Nanobody mutations at a Tox-REase-5 domain interface

The target was a Tox-REase-5 domain-containing protein from the Rhodococcus erythropolis group, and the sequence used may be a single domain of it. The site comprised a β-strand near the C-terminus and the helices and loops around it. The binder was a 120-residue nanobody (VHH). All structures and changes in binding described here were computed, and none was measured.

Target sequence: DITLLASERGQSQSVATGSFLSRRRQEIASMFDQNGNLTPNAAFQQLVTGVDPAFTYYLPAPFRPTGRISIDNWIRELNILQEVKGNYDMLFRPHVPDFMRDNIVDGMLEQAERQVRAIALAGSDAHLQWVFLQEQAAQIMEDAFDEVIGLENINIIVFGGE

Starting nanobody: QVQLVETGGGLVQAGGSLRLSCAASGNISNIVLTGWFRQAPGKQRELVAAIDDDGNTNYADSVKGRFTISRDNTKGSVYLQMNSLKPEDTAVYYCAALQRVGKKLYHEYWGRGTQVTVSS

Residues are numbered sequentially along each chain, with no antibody numbering scheme, and mutations always refer to the binder. In the starting model, binder CDR3 residues K104, Y106 and E108 formed backbone hydrogen bonds with target I156, V158 and G160, as in a shared β-sheet. In the binder framework, R45 hydrogen-bonded to the backbone of target L47, V48 and G50, L47 rested against target E77 and L78, and W110 against target F159. Each round was built on the best design so far and compared with it.

1. With N56F in CDR2 and E108S in CDR3, the modelled interface deteriorated sharply. N56 had made no consistent contact, while E108 had lain against target I157 and paired with the backbone of target V158 and G160. The variant could not be placed on the target with confidence, so its contacts were unknown and neither mutation could be singled out. The starting design was retained.

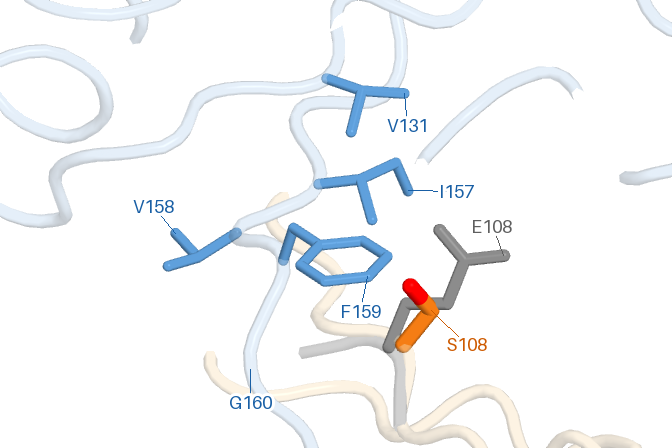
E108S, overlaid on the earlier design's pose near target I157, V158, F159 and G160, with the old side chain in gray, the new one in orange and target residues in blue. Here and below, any dashes link polar atoms that lie close in one sampled model; a bond that most other predictions lack is treated as absent in the text.

2. D52F in CDR2, combined with E108W, also caused a large deterioration of the modelled interface. Binder D52 had no lasting contact to lose, and E108 again belonged to the strand pairing. No reliable pose emerged. Two large aromatic groups may have been hard to accommodate, but there were no contacts with which to check this. Both mutations were dropped.

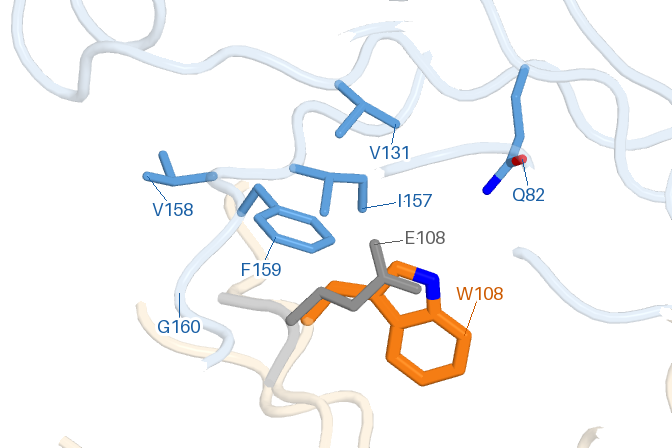
E108W near target Q82, V131, I157 and F159.

3. The CDR2 pair A50L and N58W made the modelled interface worse. A50 had only grazed target L78, and leucine packed against it. Position 58 meanwhile traded its contact with L78 for one with target E77. The larger side chains may have crowded this patch, although their effects were not separated. The starting design remained the best so far.

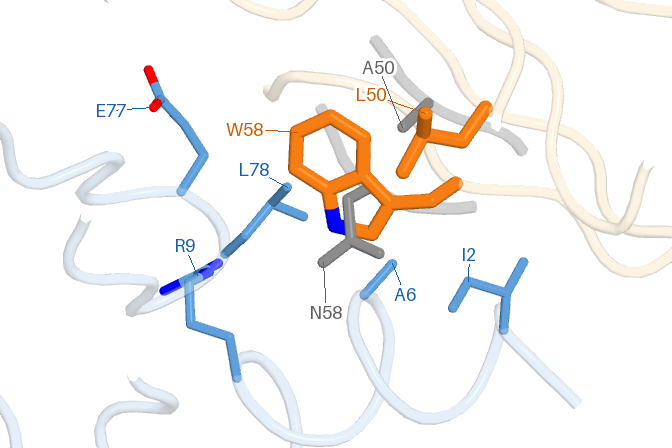
N58W and A50L near target E77 and L78.

4. K104R, in CDR3, improved the modelled interface. Lysine had packed on target E152 and hydrogen-bonded to its backbone. Arginine kept these contacts and the backbone pairing with target I156, added hydrogen bonds to the backbone of target E142, L151 and I154, and formed a salt bridge with target D146. Its guanidinium group can donate hydrogen bonds in several directions, which probably suited this pocket of carbonyl oxygens better than lysine's amine did. Although binder Y109 lost contact with target G161, K104R was carried forward.

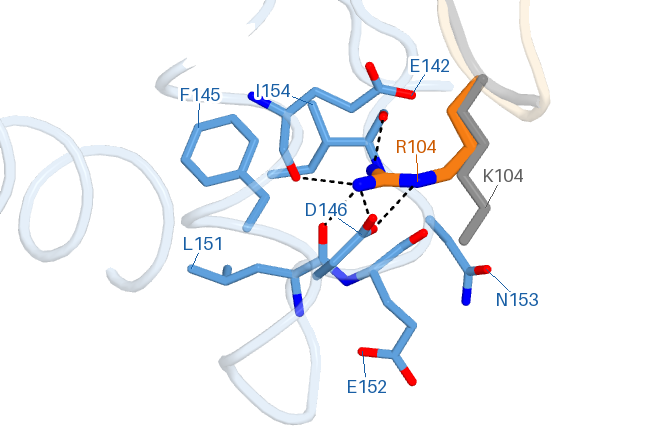
K104R among target E142, D146, L151, E152 and I154.

5. When L33W in CDR1 was paired with A50I, the modelled interface deteriorated. Position 33 exchanged a marginal contact with target L78 for an equally marginal one with target L4, and isoleucine at 50 packed on L78. Binder R104 gained a backbone hydrogen bond to target E142, but binder L47 lost its packing on target I75. The added bulk may have disturbed the neighbouring framework contact. Neither mutation was kept.

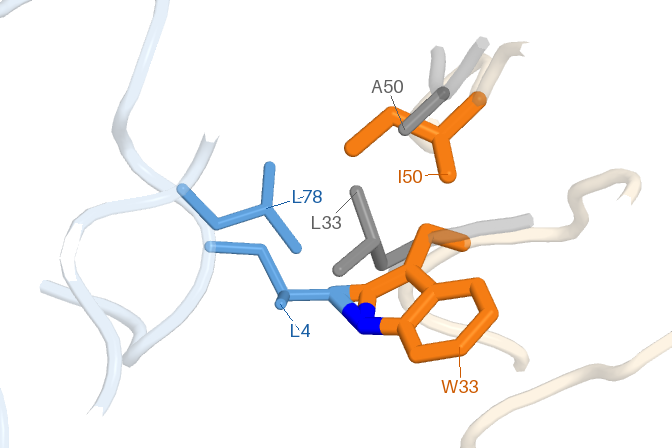
A50I and L33W with target L4 and L78.

6. Two CDR3 mutations, G102R and H107Y, together improved the modelled interface. Glycine had made no regular contact, whereas R102 lay against target E142 and formed a salt bridge with it. Tyrosine preserved the histidine's hydrogen bond to target E135 and its packing on target V158, and also packed on E135 and target G161. Charge complementarity and a larger ring were both plausible contributors. The double mutant became the best design so far.

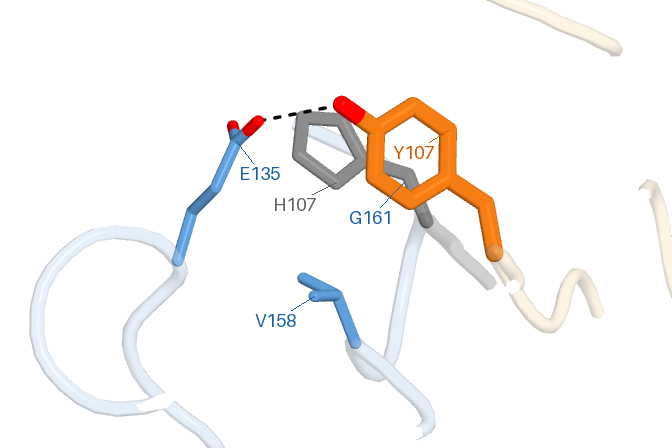
H107Y beside target E135, V158 and G161.

7. A50V with the CDR3 mutation L98F produced a much poorer modelled interface. Leucine at 98 had packed on target I2 and I157, but phenylalanine held only I2. Position 50 moved from the edge of target L78 to target A6, and binder L33 picked up target L5. Binder L47 lost target I75, binder D61 lost a salt bridge with target R76, and binder E46 came close to the similarly charged target E77. Such scattered changes suggested that the whole nanobody had shifted. The round 6 design was retained.

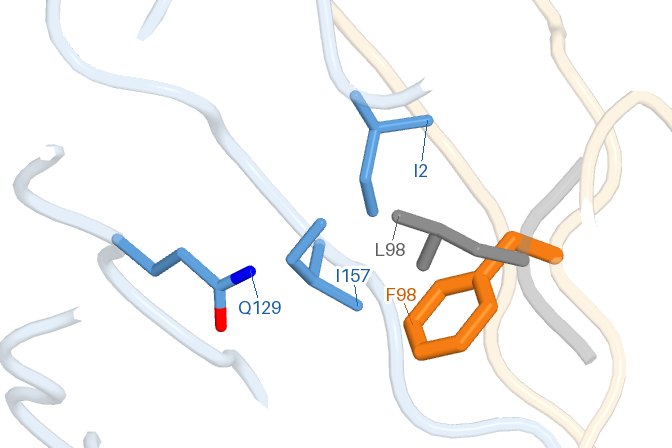
L98F near target I2, Q129 and I157.

8. The modelled interface improved with N58K in CDR2 and L105R in CDR3. Leucine at 105 had touched only target I156. Arginine kept that packing, formed salt bridges with target E135 and E142, lay against E142 and hydrogen-bonded to target Q139. K58 still packed on target L78 but lacked the asparagine's hydrogen bond to the backbone of target E77. Elsewhere, binder F37 gained target I75 and binder R102 bonded to Q139, while the salt bridge from binder D61 to target R76 disappeared. The contacts pointed to R105, whose long side chain joined the strand to an acidic helix, but it was not tested apart from N58K. Both were carried forward.

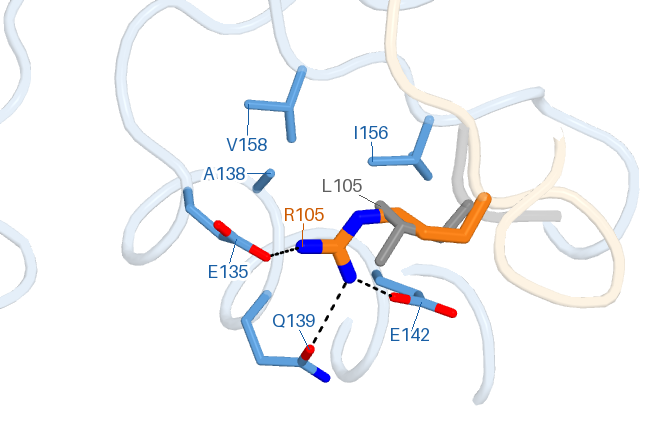
L105R with target E135, Q139, E142 and I156.

9. R105E, on its own, led to a severe deterioration of the modelled interface. The arginine had bridged target E135 and E142 and bonded to target Q139, and with glutamate no dependable pose was found. A negative charge between these carboxylates would be expected to repel them, the likeliest explanation for the result. R105 was kept.

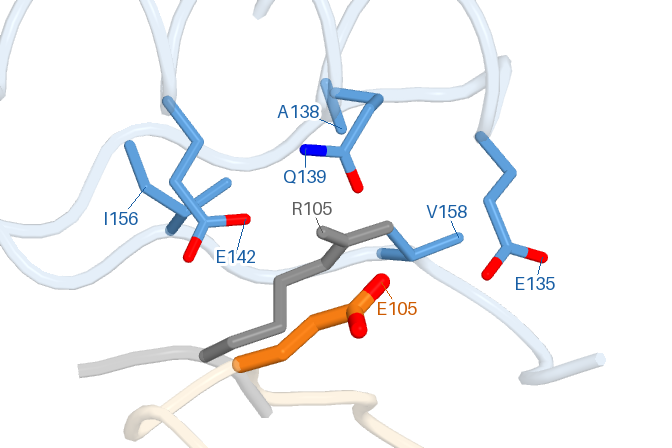
R105E, overlaid on the earlier design's pose near target E135, Q139, E142 and I156.

10. D54T in CDR2 left the modelled interface essentially unchanged. Neither aspartate nor threonine made a persistent contact with the target, so removing the charge apparently mattered little. The round 8 design remained the best so far.

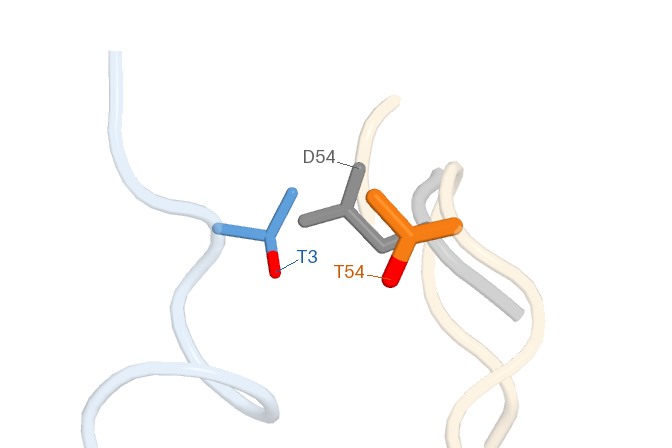
D54T with target T3.

11. Combining Y106W and Y109R in CDR3 worsened the modelled interface. Tryptophan reproduced the tyrosine's packing on target N155 and I157 and its backbone bonds to target I156 and V158. R109 stayed against target G160 and added hydrogen bonds to the backbone of G160 and G161. The only contact lost was the packing of binder R105 on target E142, so the contacts did not clearly explain the outcome. The pair was discarded.

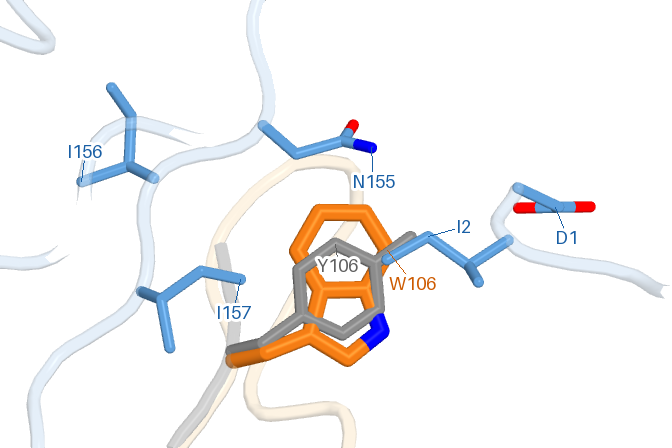
Y106W near target I2, N155, I156 and I157.

12. Y106F with E108N made no appreciable difference to the modelled interface. Phenylalanine retained the tyrosine's contacts and also reached target I2. Asparagine maintained the backbone bonds to target V158 and G160, while binder A50 lost its packing on target L78. Neither the hydroxyl at 106 nor the charge at 108 appeared essential, so loss of that charge alone was unlikely to explain rounds 1 and 2. The mutations were not adopted.

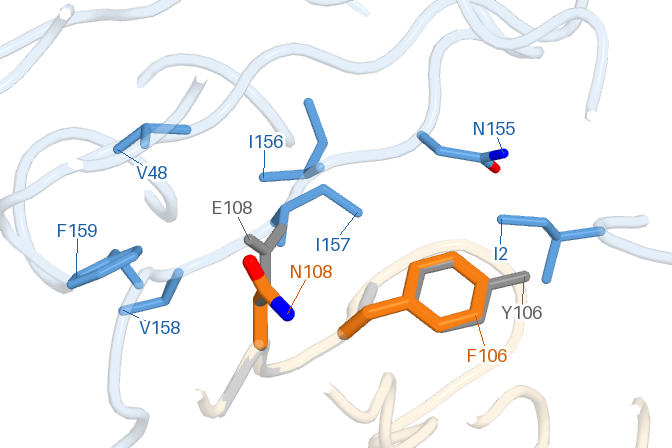
Y106F and E108N along target N155, I156, I157, V158 and F159.

13. After the single mutation Y106R, the modelled interface deteriorated greatly. Arginine kept the backbone pairing and the contact with target I157, and formed a salt bridge with target D1. However, the packing on target N155 was lost, as was that of binder R105 on target E142. A flat ring probably covered this face of the strand better than a flexible, charged chain, and a salt bridge at the end of the target chain did not compensate. Y106 was retained.

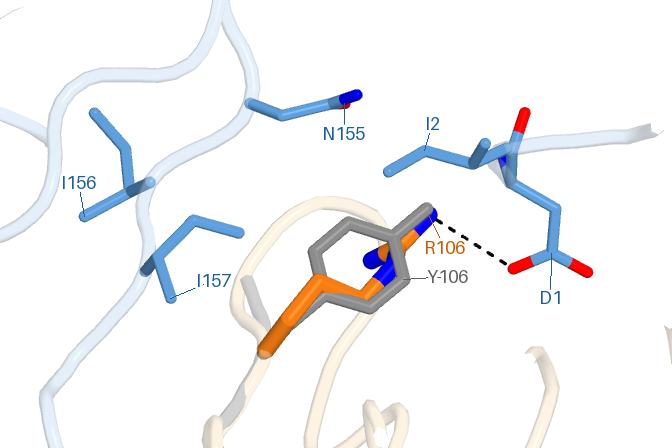
Y106R near target D1, N155 and I157.

14. The modelled interface was about the same with Y59N in CDR2. Both tyrosine and asparagine merely brushed target E77, which suggested a peripheral position. The best design so far did not change.

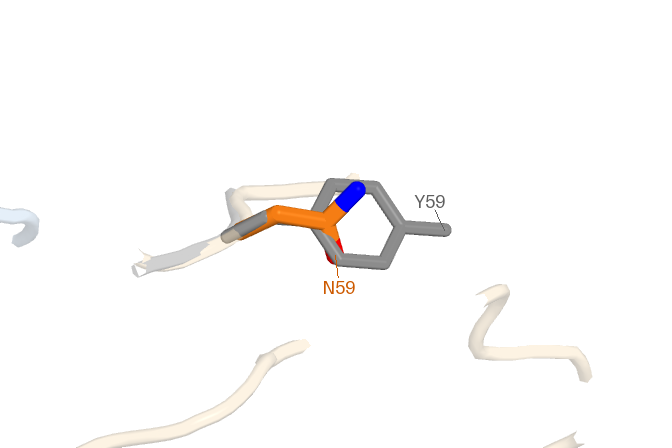
Y59N, with no target residue near enough to be drawn.

15. L33A in CDR1 caused the modelled interface to deteriorate. Leucine had only skimmed target L78 and I80, and alanine instead packed on target L4. Binder D52 and E108 gained contacts with target L5 and I157, respectively, but binder F37 and L47 both lost target I75, and binder A50 lost L78. Despite its slight direct contact, L33 may have helped to seat the framework on this hydrophobic patch, consistent with the loss of an I75 contact in the variant carrying L33W. Leucine was kept.

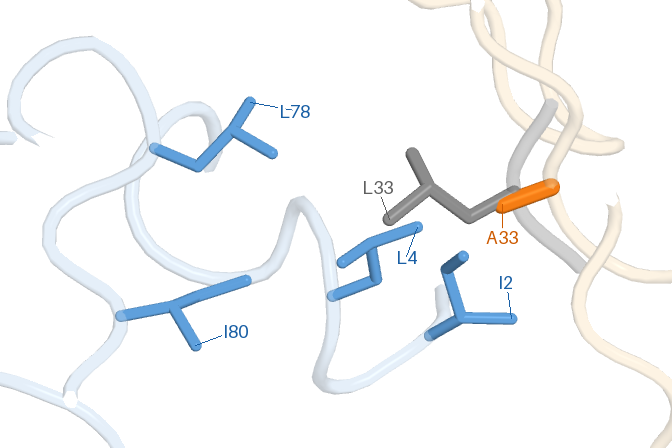
L33A near target L4, L78 and I80.

16. Y106E together with Y107S gave a worse modelled interface. E106 preserved the backbone pairing and the contact with target I157, but hydrogen-bonded to target N155 instead of packing on it. Serine lost the tyrosine's hydrogen bond and packing with target E135 and made only faint contact with target I157 and V158. Binder N56 gained target L5, while binder R104 lost its bond to the backbone of target I154. Removing both rings probably left the strand less well covered, though the share of each was unknown. Neither mutation was carried forward.

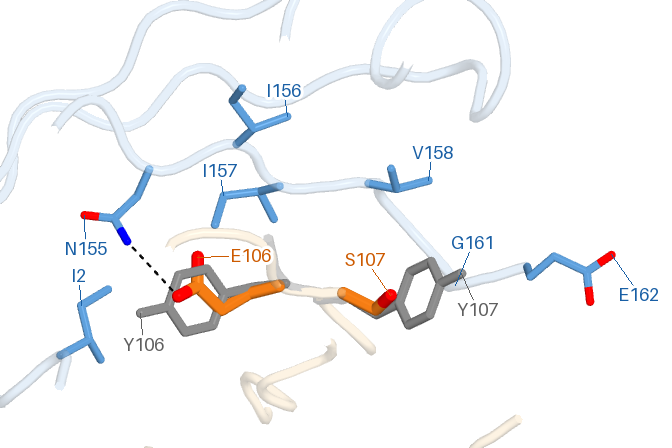
Y106E and Y107S along target N155, I157, V158 and G161.

The best design overall was that of round 8, carrying N58K, G102R, K104R, L105R and H107Y. Its modelled interface was much better than that of the starting design and was predicted with confidence.

Final nanobody: QVQLVETGGGLVQAGGSLRLSCAASGNISNIVLTGWFRQAPGKQRELVAAIDDDGNTKYADSVKGRFTISRDNTKGSVYLQMNSLKPEDTAVYYCAALQRVRKRRYYEYWGRGTQVTVSS

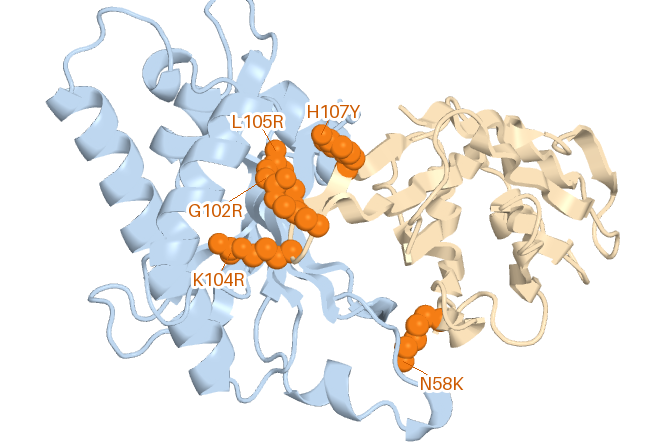
The final complex, with the target in pale blue, the binder in pale orange and the side chains that differ from the start as orange spheres.

For this target, the predictions favoured a CDR3 that paired through its backbone with target I156, V158 and G160 and presented arginines to the adjacent acidic helix. Binder R104, the only gain isolated by a single mutation, engaged target D146 and nearby backbone carbonyls. Binder R105 reached target E135, Q139 and E142, and binder R102 reached Q139 and E142. Along the strand, the predictions favoured tyrosine or phenylalanine at binder 106, over target N155 and I157, and tyrosine at 107, against target E135 and V158. Binder L98 and W110 added hydrophobic packing on target I157 and F159. Away from CDR3, binder R45 held the target backbone around V48, and binder F37, L47, A50 and K58 covered the patch formed by target I75, E77 and L78.

The predictions disfavoured glutamate at binder 105, arginine at 106 and alanine at 33. Variants with a larger residue at 50, a bulky aromatic at 33, 52, 56, 58 or 98, serine or tryptophan at 108, or the pairs Y106W with Y109R and Y106E with Y107S also fared worse, although each changed two positions at once. The substitutions tried at binder 54 and 59 had little predicted effect.